# A Nanobody Against a Venturia ABM Domain Protein

An asparagine near the end of a helix sits in the middle of the site considered here, on an ABM domain-containing protein from Venturia. A methionine and a tyrosine precede it along the helix, and a lysine-rich loop and strand follow. The binder is a 113-residue nanobody. All structures and changes in binding described here are computed, not measured in the laboratory.

Target sequence: MSTQSTIHITFELPPKSLPKFYNALKTLQQHVIAEPECVYFNCFELPKQPGKVRIVKIWNQDKKWRKEAQARKSYYEPFMRVVNALETKPKKVEALQPIEGFYFGR

Starting nanobody: QVQLQESGGGLVQAGGSLRLSCAASGNIVSRYSIGWYRQAPGKEREFVAAINPNGNTDYADSVKGRFTISRDNAKNTVYLQMNSLKPEDTAVYYCASDWGDYWGQGTQVTVSS

In silico complex, binder last:
Amino acid sequence: MSTQSTIHITFELPPKSLPKFYNALKTLQQHVIAEPECVYFNCFELPKQPGKVRIVKIWNQDKKWRKEAQARKSYYEPFMRVVNALETKPKKVEALQPIEGFYFGR
Amino acid sequence: QVQLQESGGGLVQAGGSLRLSCAASGNIVSRYSIGWYRQAPGKEREFVAAINPNGNTDYADSVKGRFTISRDNAKNTVYLQMNSLKPEDTAVYYCASDWGDYWGQGTQVTVSS
Repeated sequence: MSTQSTIHITFELPPKSLPKFYNALKTLQQHVIAEPECVYFNCFELPKQPGKVRIVKIWNQDKKWRKEAQARKSYYEPFMRVVNALETKPKKVEALQPIEGFYFGR
Repeated sequence: QVQLQESGGGLVQAGGSLRLSCAASGNIVSRYSIGWYRQAPGKEREFVAAINPNGNTDYADSVKGRFTISRDNAKNTVYLQMNSLKPEDTAVYYCASDWGDYWGQGTQVTVSS
């Protein structure tokens, strides 16, 4: 049985900094989606909340694997440096536990 | 492997102060945001405060002006200074990193009236 892990990350940024943030995110995305374990990657704005942006990632591996694998991947560091310089509040990270039987992707 | 260890909890009278520490293994305090959360019996875990590597902070409204979060990168440690404590602050306090979803074991804070 395949286990998945889902991560939501919500950023708070000055709206004028969004172009610089999205440029750094495009580079991170290329690395993340190249990983065979990545099943989903998308980026969303939050309506009525200028400067709030959310990334959703789904891995086809459990939470333990994700934590161990991510700690070894240096490609997050350039992105983290950009975000840390731009964000007005610390990002919020939520790990979600998938409930078996509801996944559908086309 | 990242580990987080809380310390500094205890029993204190209302109006008193405590300082909590979150010591991290690995070099994560200079790279990641660290946050404090708390949970009282029968209640949901709630956000208290967070600090990012550049020093930007966020606080829950219920603690603004009374609690101060800070960091010491050389010691790989984040602190929560809790002043003007109230019985409502009684809870187990946890620290957590923003990356990797690591949580500590928790430290009990009890504020007596």

Numbering is sequential along each chain and follows no antibody scheme. Residues belong to the nanobody unless marked as the target's.

In the starting model, CDR2 meets that asparagine, target N84, and the loop beyond it. CDR1 lies against target E77 and M80, while CDR3 reaches target I9, Y76, V93 and several lysines. Each trial makes one or more swaps in the parent, the best design so far.

## The three CDRs and their charged contacts

In trial 1, P53S/D98P leaves the nanobody a far weaker predicted binder than the parent. P53 in CDR2 normally rests on target N84, and D98 in CDR3 touches target V93 and forms a salt bridge with target K91. The variant cannot be placed reliably. Removing one proline and adding another could reshape both loops, but the two effects cannot be separated here.

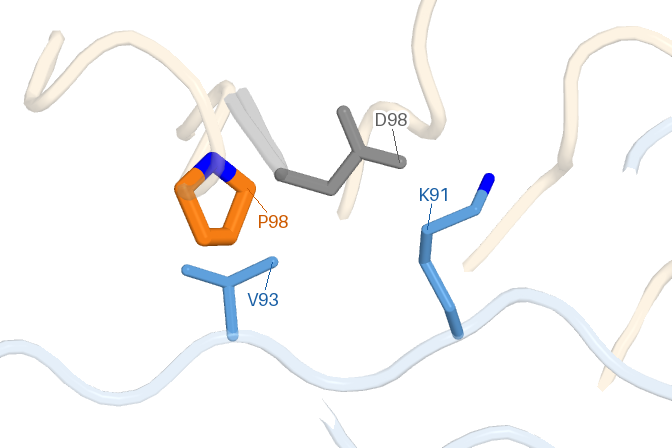
D98P laid onto the parent's pose near target K91 and V93, with the old side chain gray, the new one orange and target residues blue. Only one of the repeated predictions is pictured each time, with dashes for its possible hydrogen bonds; the text counts only contacts that most of the models share.

For trial 2, S33R/D58G, predicted association is strongly disfavored relative to the parent. S33 in CDR1 grazes target E87, P90 and K91, while D58 in CDR2 pairs with target K89 and K92. No dependable pose emerges for the variant. Adding a positive charge and removing a negative one plausibly suits this lysine-rich stretch poorly.

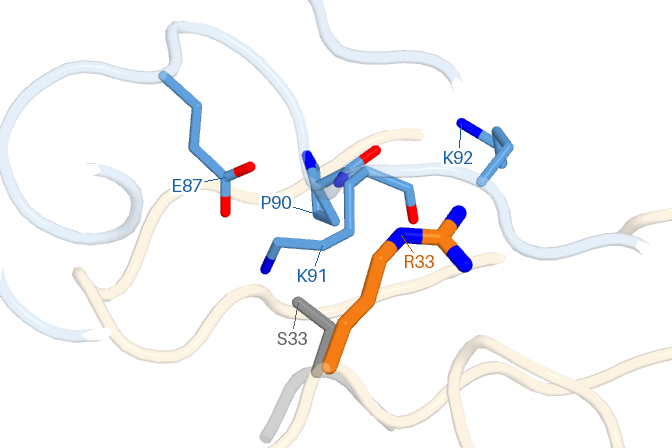
S33R laid onto the parent's pose beside target E87, P90, K91 and K92.

In trial 3, D101K/Y102I is expected to make the nanobody far inferior to the parent. In CDR3, D101 forms a salt bridge with target K63 and hydrogen-bonds through its backbone to target K67, against which Y102 lies. The variant's placement is too uncertain to assign contacts. Repulsion between lysines is a reasonable guess, though losing the aromatic ring may also matter.

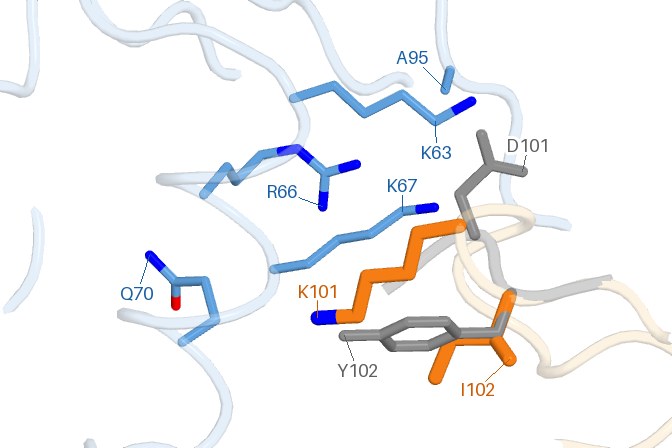
D101K/Y102I laid onto the parent's pose near target K63, R66 and K67.

In trial 4, R31I is predicted to give a better binder than the parent. The CDR1 arginine forms a salt bridge with target E77. Isoleucine still touches E77, adds contact with target M80, and hydrogen-bonds through its backbone to target N84, although N54 loses its bond to that residue's backbone. Nonpolar packing on this helix may be worth more than an ion pair that competes with water. The R31I design becomes the parent.

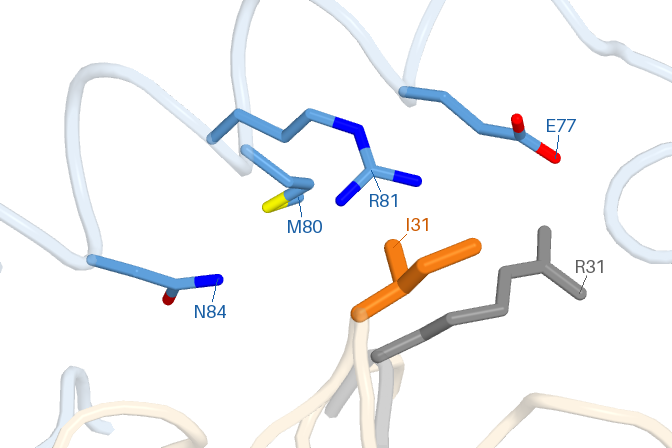
R31I beside target E77, M80, R81 and N84.

## CDR3 and its partners on the target

The CDR3 swap in trial 5, D98F, is likely detrimental to binding, as modelled against the new parent. Phenylalanine keeps the contact with target V93 but gives up both the packing and the salt bridge with target K91. The ring apparently gains nothing to offset the loss of the carboxylate.

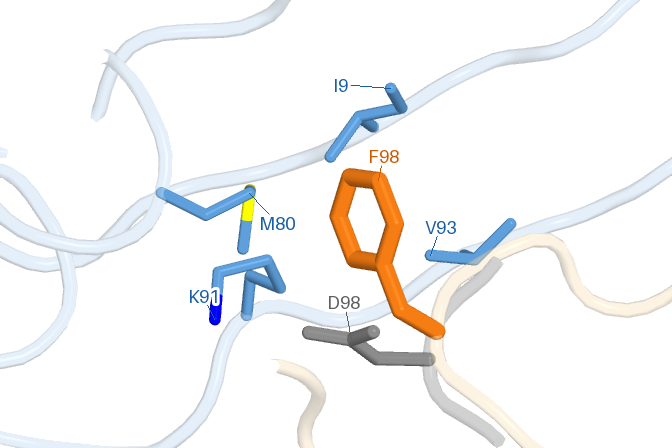
D98F among target I9, M80, K91 and V93.

The prediction for trial 6, N56V/D98S, is impaired binding. N56 in CDR2 leans on target T88, whereas valine finds no lasting partner. The nanobody adopts a different pose, in which position 98 leaves target K91 and V93 and hydrogen-bonds through its backbone to target N84. The lost contacts may help to orient the parent, but either swap could cause the shift.

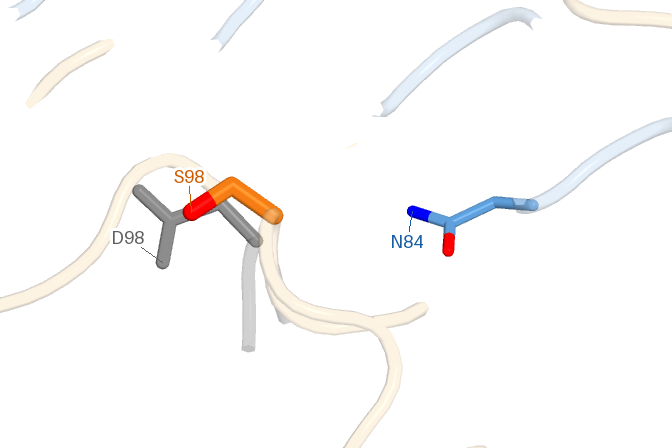
D98S near target N84, with the parent laid onto the new pose.

In trial 7, S33A/Y102V leaves a weaker binder in the model. In the parent, Y102 lies along target K67 and hydrogen-bonds to its backbone; valine, shorter and without a hydroxyl, holds no consistent contact. Alanine at 33 only brushes target P90, and N52 stops packing against target E87. Both swaps remove a hydroxyl, and both may contribute.

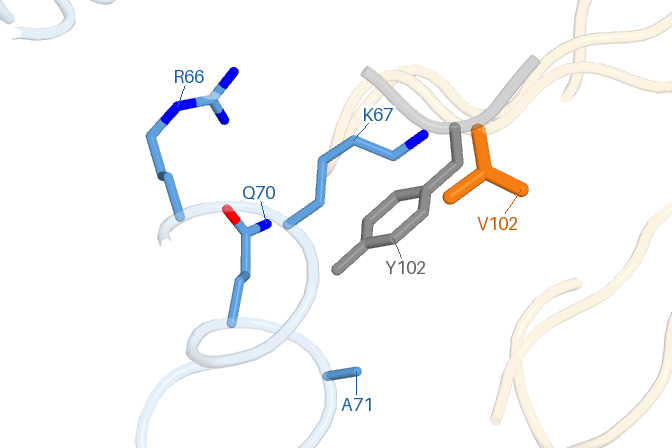
Y102V near target R66, K67, Q70 and A71.

## Around the end of the target helix

With N52Y, in trial 8, computed association is heavily disfavored relative to the parent. N52 in CDR2 hydrogen-bonds to target E87 and the backbone of target N84, and sits against target P90. The tyrosine variant finds no convincing pose. A compact amide seems to fit this junction of helix and loop, where a long aromatic side chain could hardly reproduce its bonds.

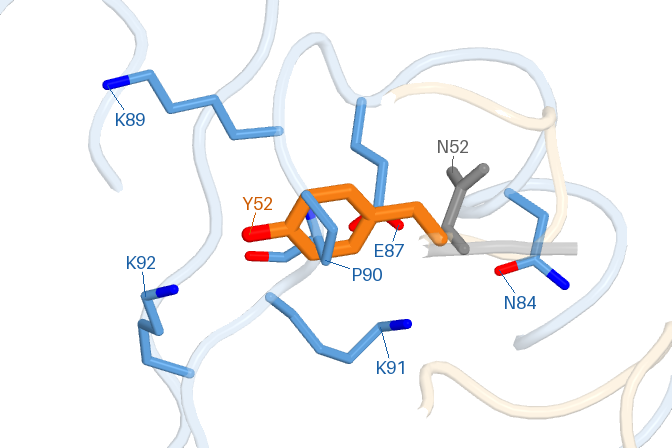
N52Y laid onto the parent's pose near target N84, E87 and P90.

In trial 9, Y32W/N52V makes the nanobody far inferior to the parent in predicted binding. Y32 in CDR1 normally rests on target M80, and tryptophan asks for more room there. Valine at 52 is compact, but its side chain cannot hydrogen-bond to target N84 or E87. With no trustworthy pose for the variant, either explanation remains possible.

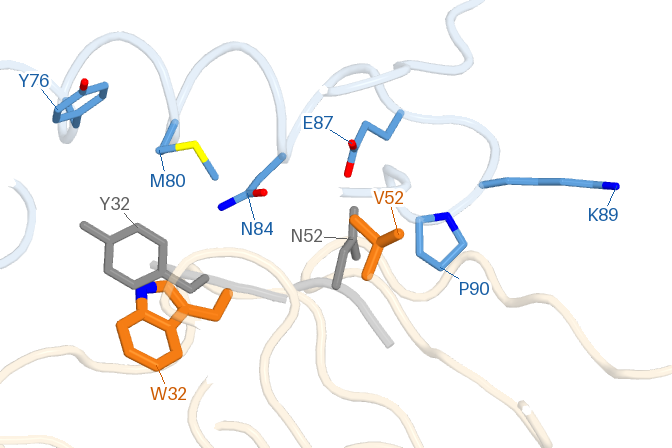
Y32W/N52V with target Y76, M80, N84, E87 and P90.

In trial 10, A50R/D98E is predicted to give a poorer binder. Arginine at CDR2 position 50 touches target P90, as alanine does. Glutamate keeps the salt bridge with target K91 but loses target V93. Although D101 gains packing with target K67, D58 loses its packing with target K89 and its bridge to target K92, and W99 parts from target Y76. The longer side chains may push the surfaces out of register.

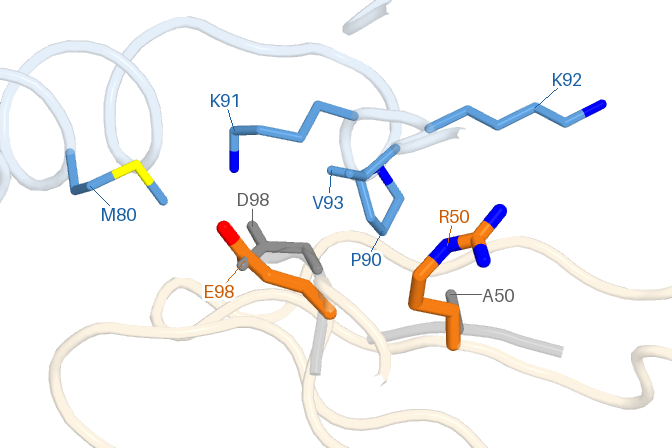
A50R/D98E with target M80, P90, K91, K92 and V93.

The CDR2 pair in trial 11, A50V/T57P, is expected to be detrimental to binding. Valine retains the contact with target P90, and proline skims that residue while losing threonine's light touch on target K89. Nearby, packing disappears between N52 and target E87 and between N56 and target T88, as does the bridge from D58 to target K92. This suggests a distortion of CDR2 by one or both swaps.

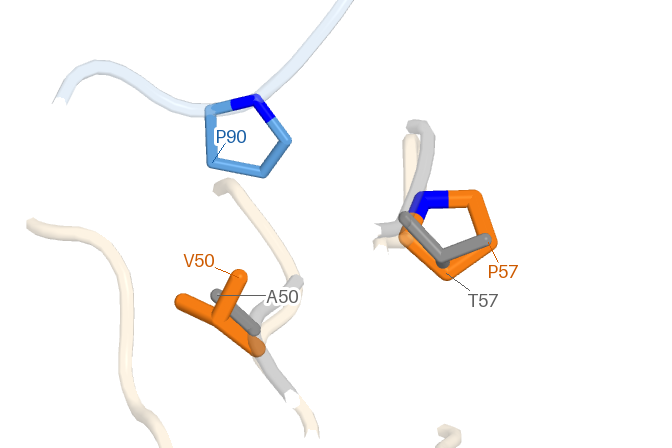
A50V/T57P beside target P90.

For trial 12, S33H, the prediction is severely impaired binding. Where serine only approaches the target loop, histidine presses on target P90 and hydrogen-bonds to the backbone of target K91. D101 also gains packing with target K67. However, N52 loses its bond to target N84, and D58 its packing with target K89. New contacts, it seems, can cost more than they bring when they displace existing ones.

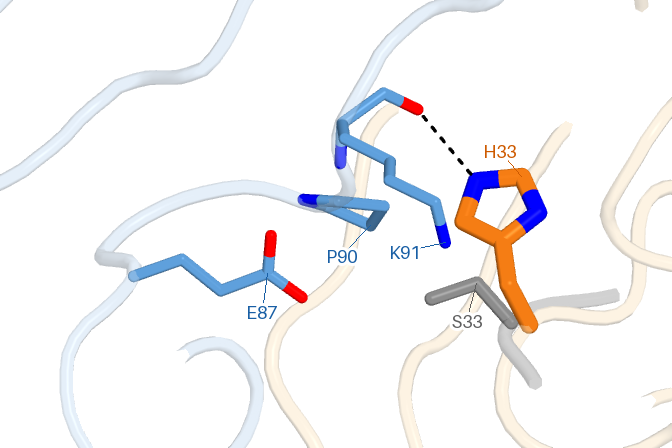
S33H beside target E87, P90 and K91.

In trial 13, P53Y leaves a much weaker predicted binder. Proline sits against target N84, which tyrosine scarcely touches despite its size. N56 loses target T88, while D101 gains packing with target K67. Proline's compact ring and restricted backbone may both help to seat CDR2.

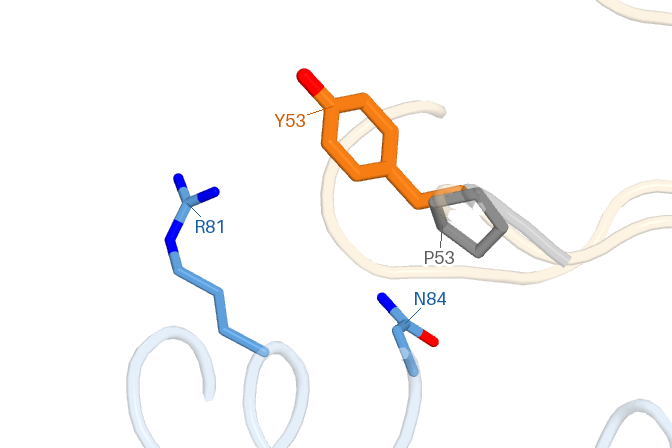
P53Y near target R81 and N84.

With P53F, in trial 14, modelled association is strongly disfavored relative to the parent. No reliable pose shows what replaces proline's contact with target N84. Because phenylalanine lacks tyrosine's hydroxyl and also fares badly, that group is unlikely to explain the previous result.

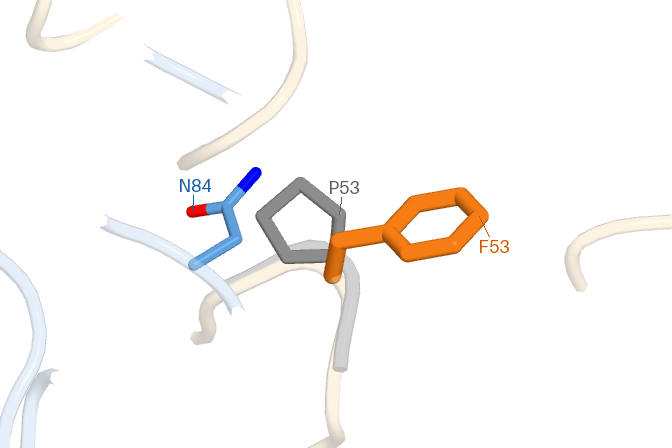
P53F near target N84.

## The loops and the rim of the interface

In trial 15, V29F presumably makes the nanobody superior to the parent, going by its computed binding. Neither side chain at this CDR1 position holds a contact with the target, but I31 now reaches target R81. Phenylalanine may act indirectly by adjusting the loop, although the contacts do not show how. V29F joins R31I in the parent.

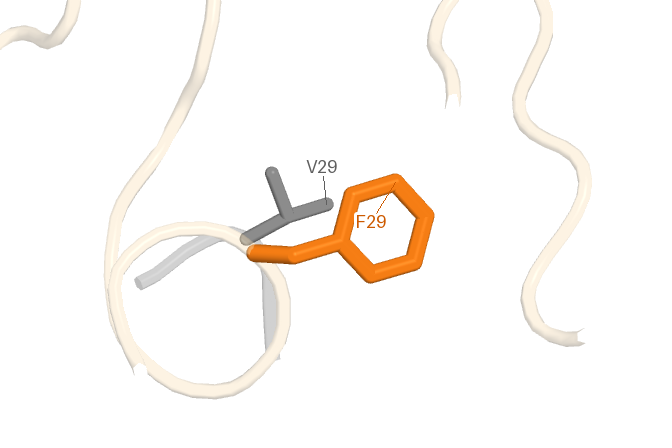
V29F, with no target residue close enough to be drawn.

In trial 16, N54H is predicted to leave binding about unchanged. Histidine in CDR2 keeps asparagine's contact with target N84 and extends to target A85, while Y102 picks up target R72. The added contacts bring no clear benefit, and the parent keeps N54.

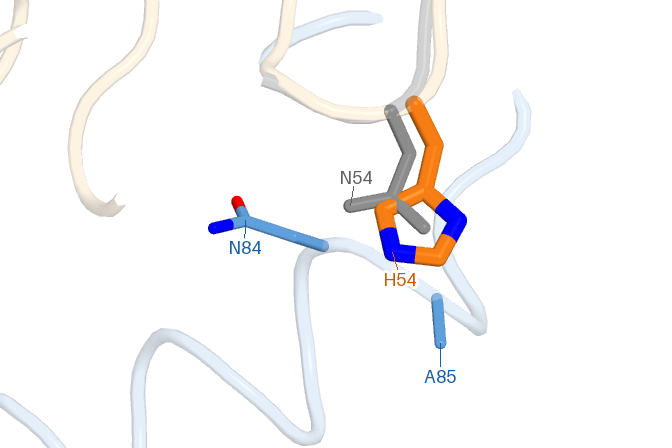
N54H beside target N84 and A85.

The swap in trial 17, P53S, is expected to be highly detrimental to binding. Serine replaces proline's packing against target N84 with a hydrogen bond, and I31 loses target R81. Since a small side chain fares badly here, as the aromatic ones do, bulk alone cannot be the explanation. The likelier common cause is the loss of proline's shape and rigidity.

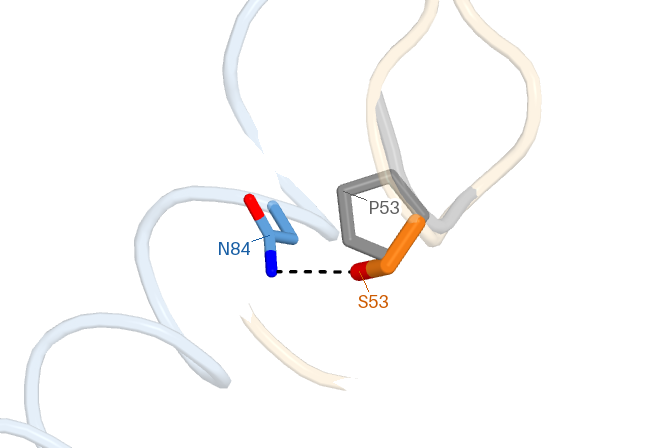
P53S beside target N84.

The prediction for trial 18, T57H/G100L, is improved binding. Histidine in CDR2, like threonine, only skims target T88, K89 and P90. In CDR3, glycine's faint contact with target K67 gives way to leucine resting on target A71. D98 gains a hydrogen bond to the backbone of target V93, and the backbone of W99 gains one to target R66. The visible changes cluster in CDR3, but neither swap is tested alone, so neither can take the credit. Both are carried forward.

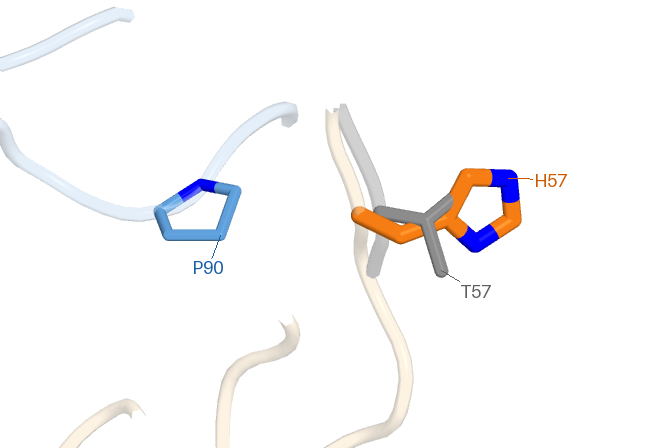
T57H beside target P90.

## The whole interface

The best design overall carries V29F/R31I/T57H/G100L. It is predicted to bind far better than the starting nanobody, and its interface is modelled with confidence.

Final nanobody: QVQLQESGGGLVQAGGSLRLSCAASGNIFSIYSIGWYRQAPGKEREFVAAINPNGNHDYADSVKGRFTISRDNAKNTVYLQMNSLKPEDTAVYYCASDWLDYWGQGTQVTVSS

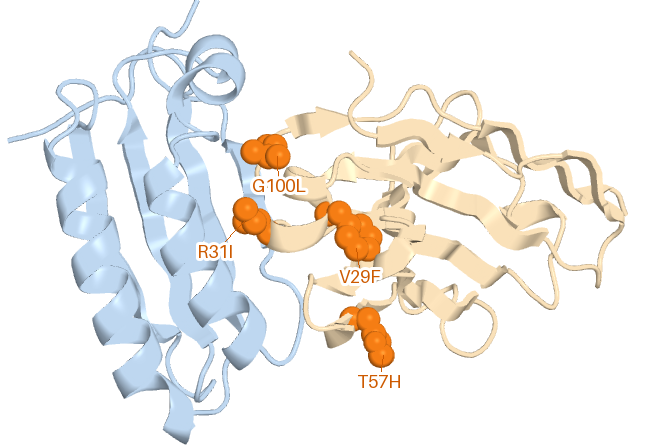
The final complex, with the target pale blue, the nanobody pale orange and the side chains that differ from the start as orange spheres.

Along the target helix, the predictions favor nonpolar packing: I31 against target E77, M80 and R81, with Y32 also on target M80. Phenylalanine is preferred to valine at 29, despite making no direct contact.

From target N84 through the following loop, they favor a compact fit. N52 supplies a hydrogen-bonding amide, P53 a rigid ring and S33 a small side chain, while position 54 accepts asparagine or histidine. A small A50 on target P90 and an acidic D58 between target K89 and K92 also appear suitable, though both are changed only in paired swaps.

In CDR3, the favored design sets the aromatic W99 against target I9, Y76, M80 and V93, and D101 and Y102 against target K67. Leucine at 100 reaches target A71 and is favored together with H57. Aspartate remains the preferred residue at 98, although in the final model it engages target V93 and no longer shows the salt bridge with target K91.

The predictions argue against bulky side chains at 33 and 52, against replacing P53, and, more tentatively, against adding positive charge near the target's lysines. They favor added packing where it leaves the fit of CDR2 around target N84, E87 and P90 largely intact.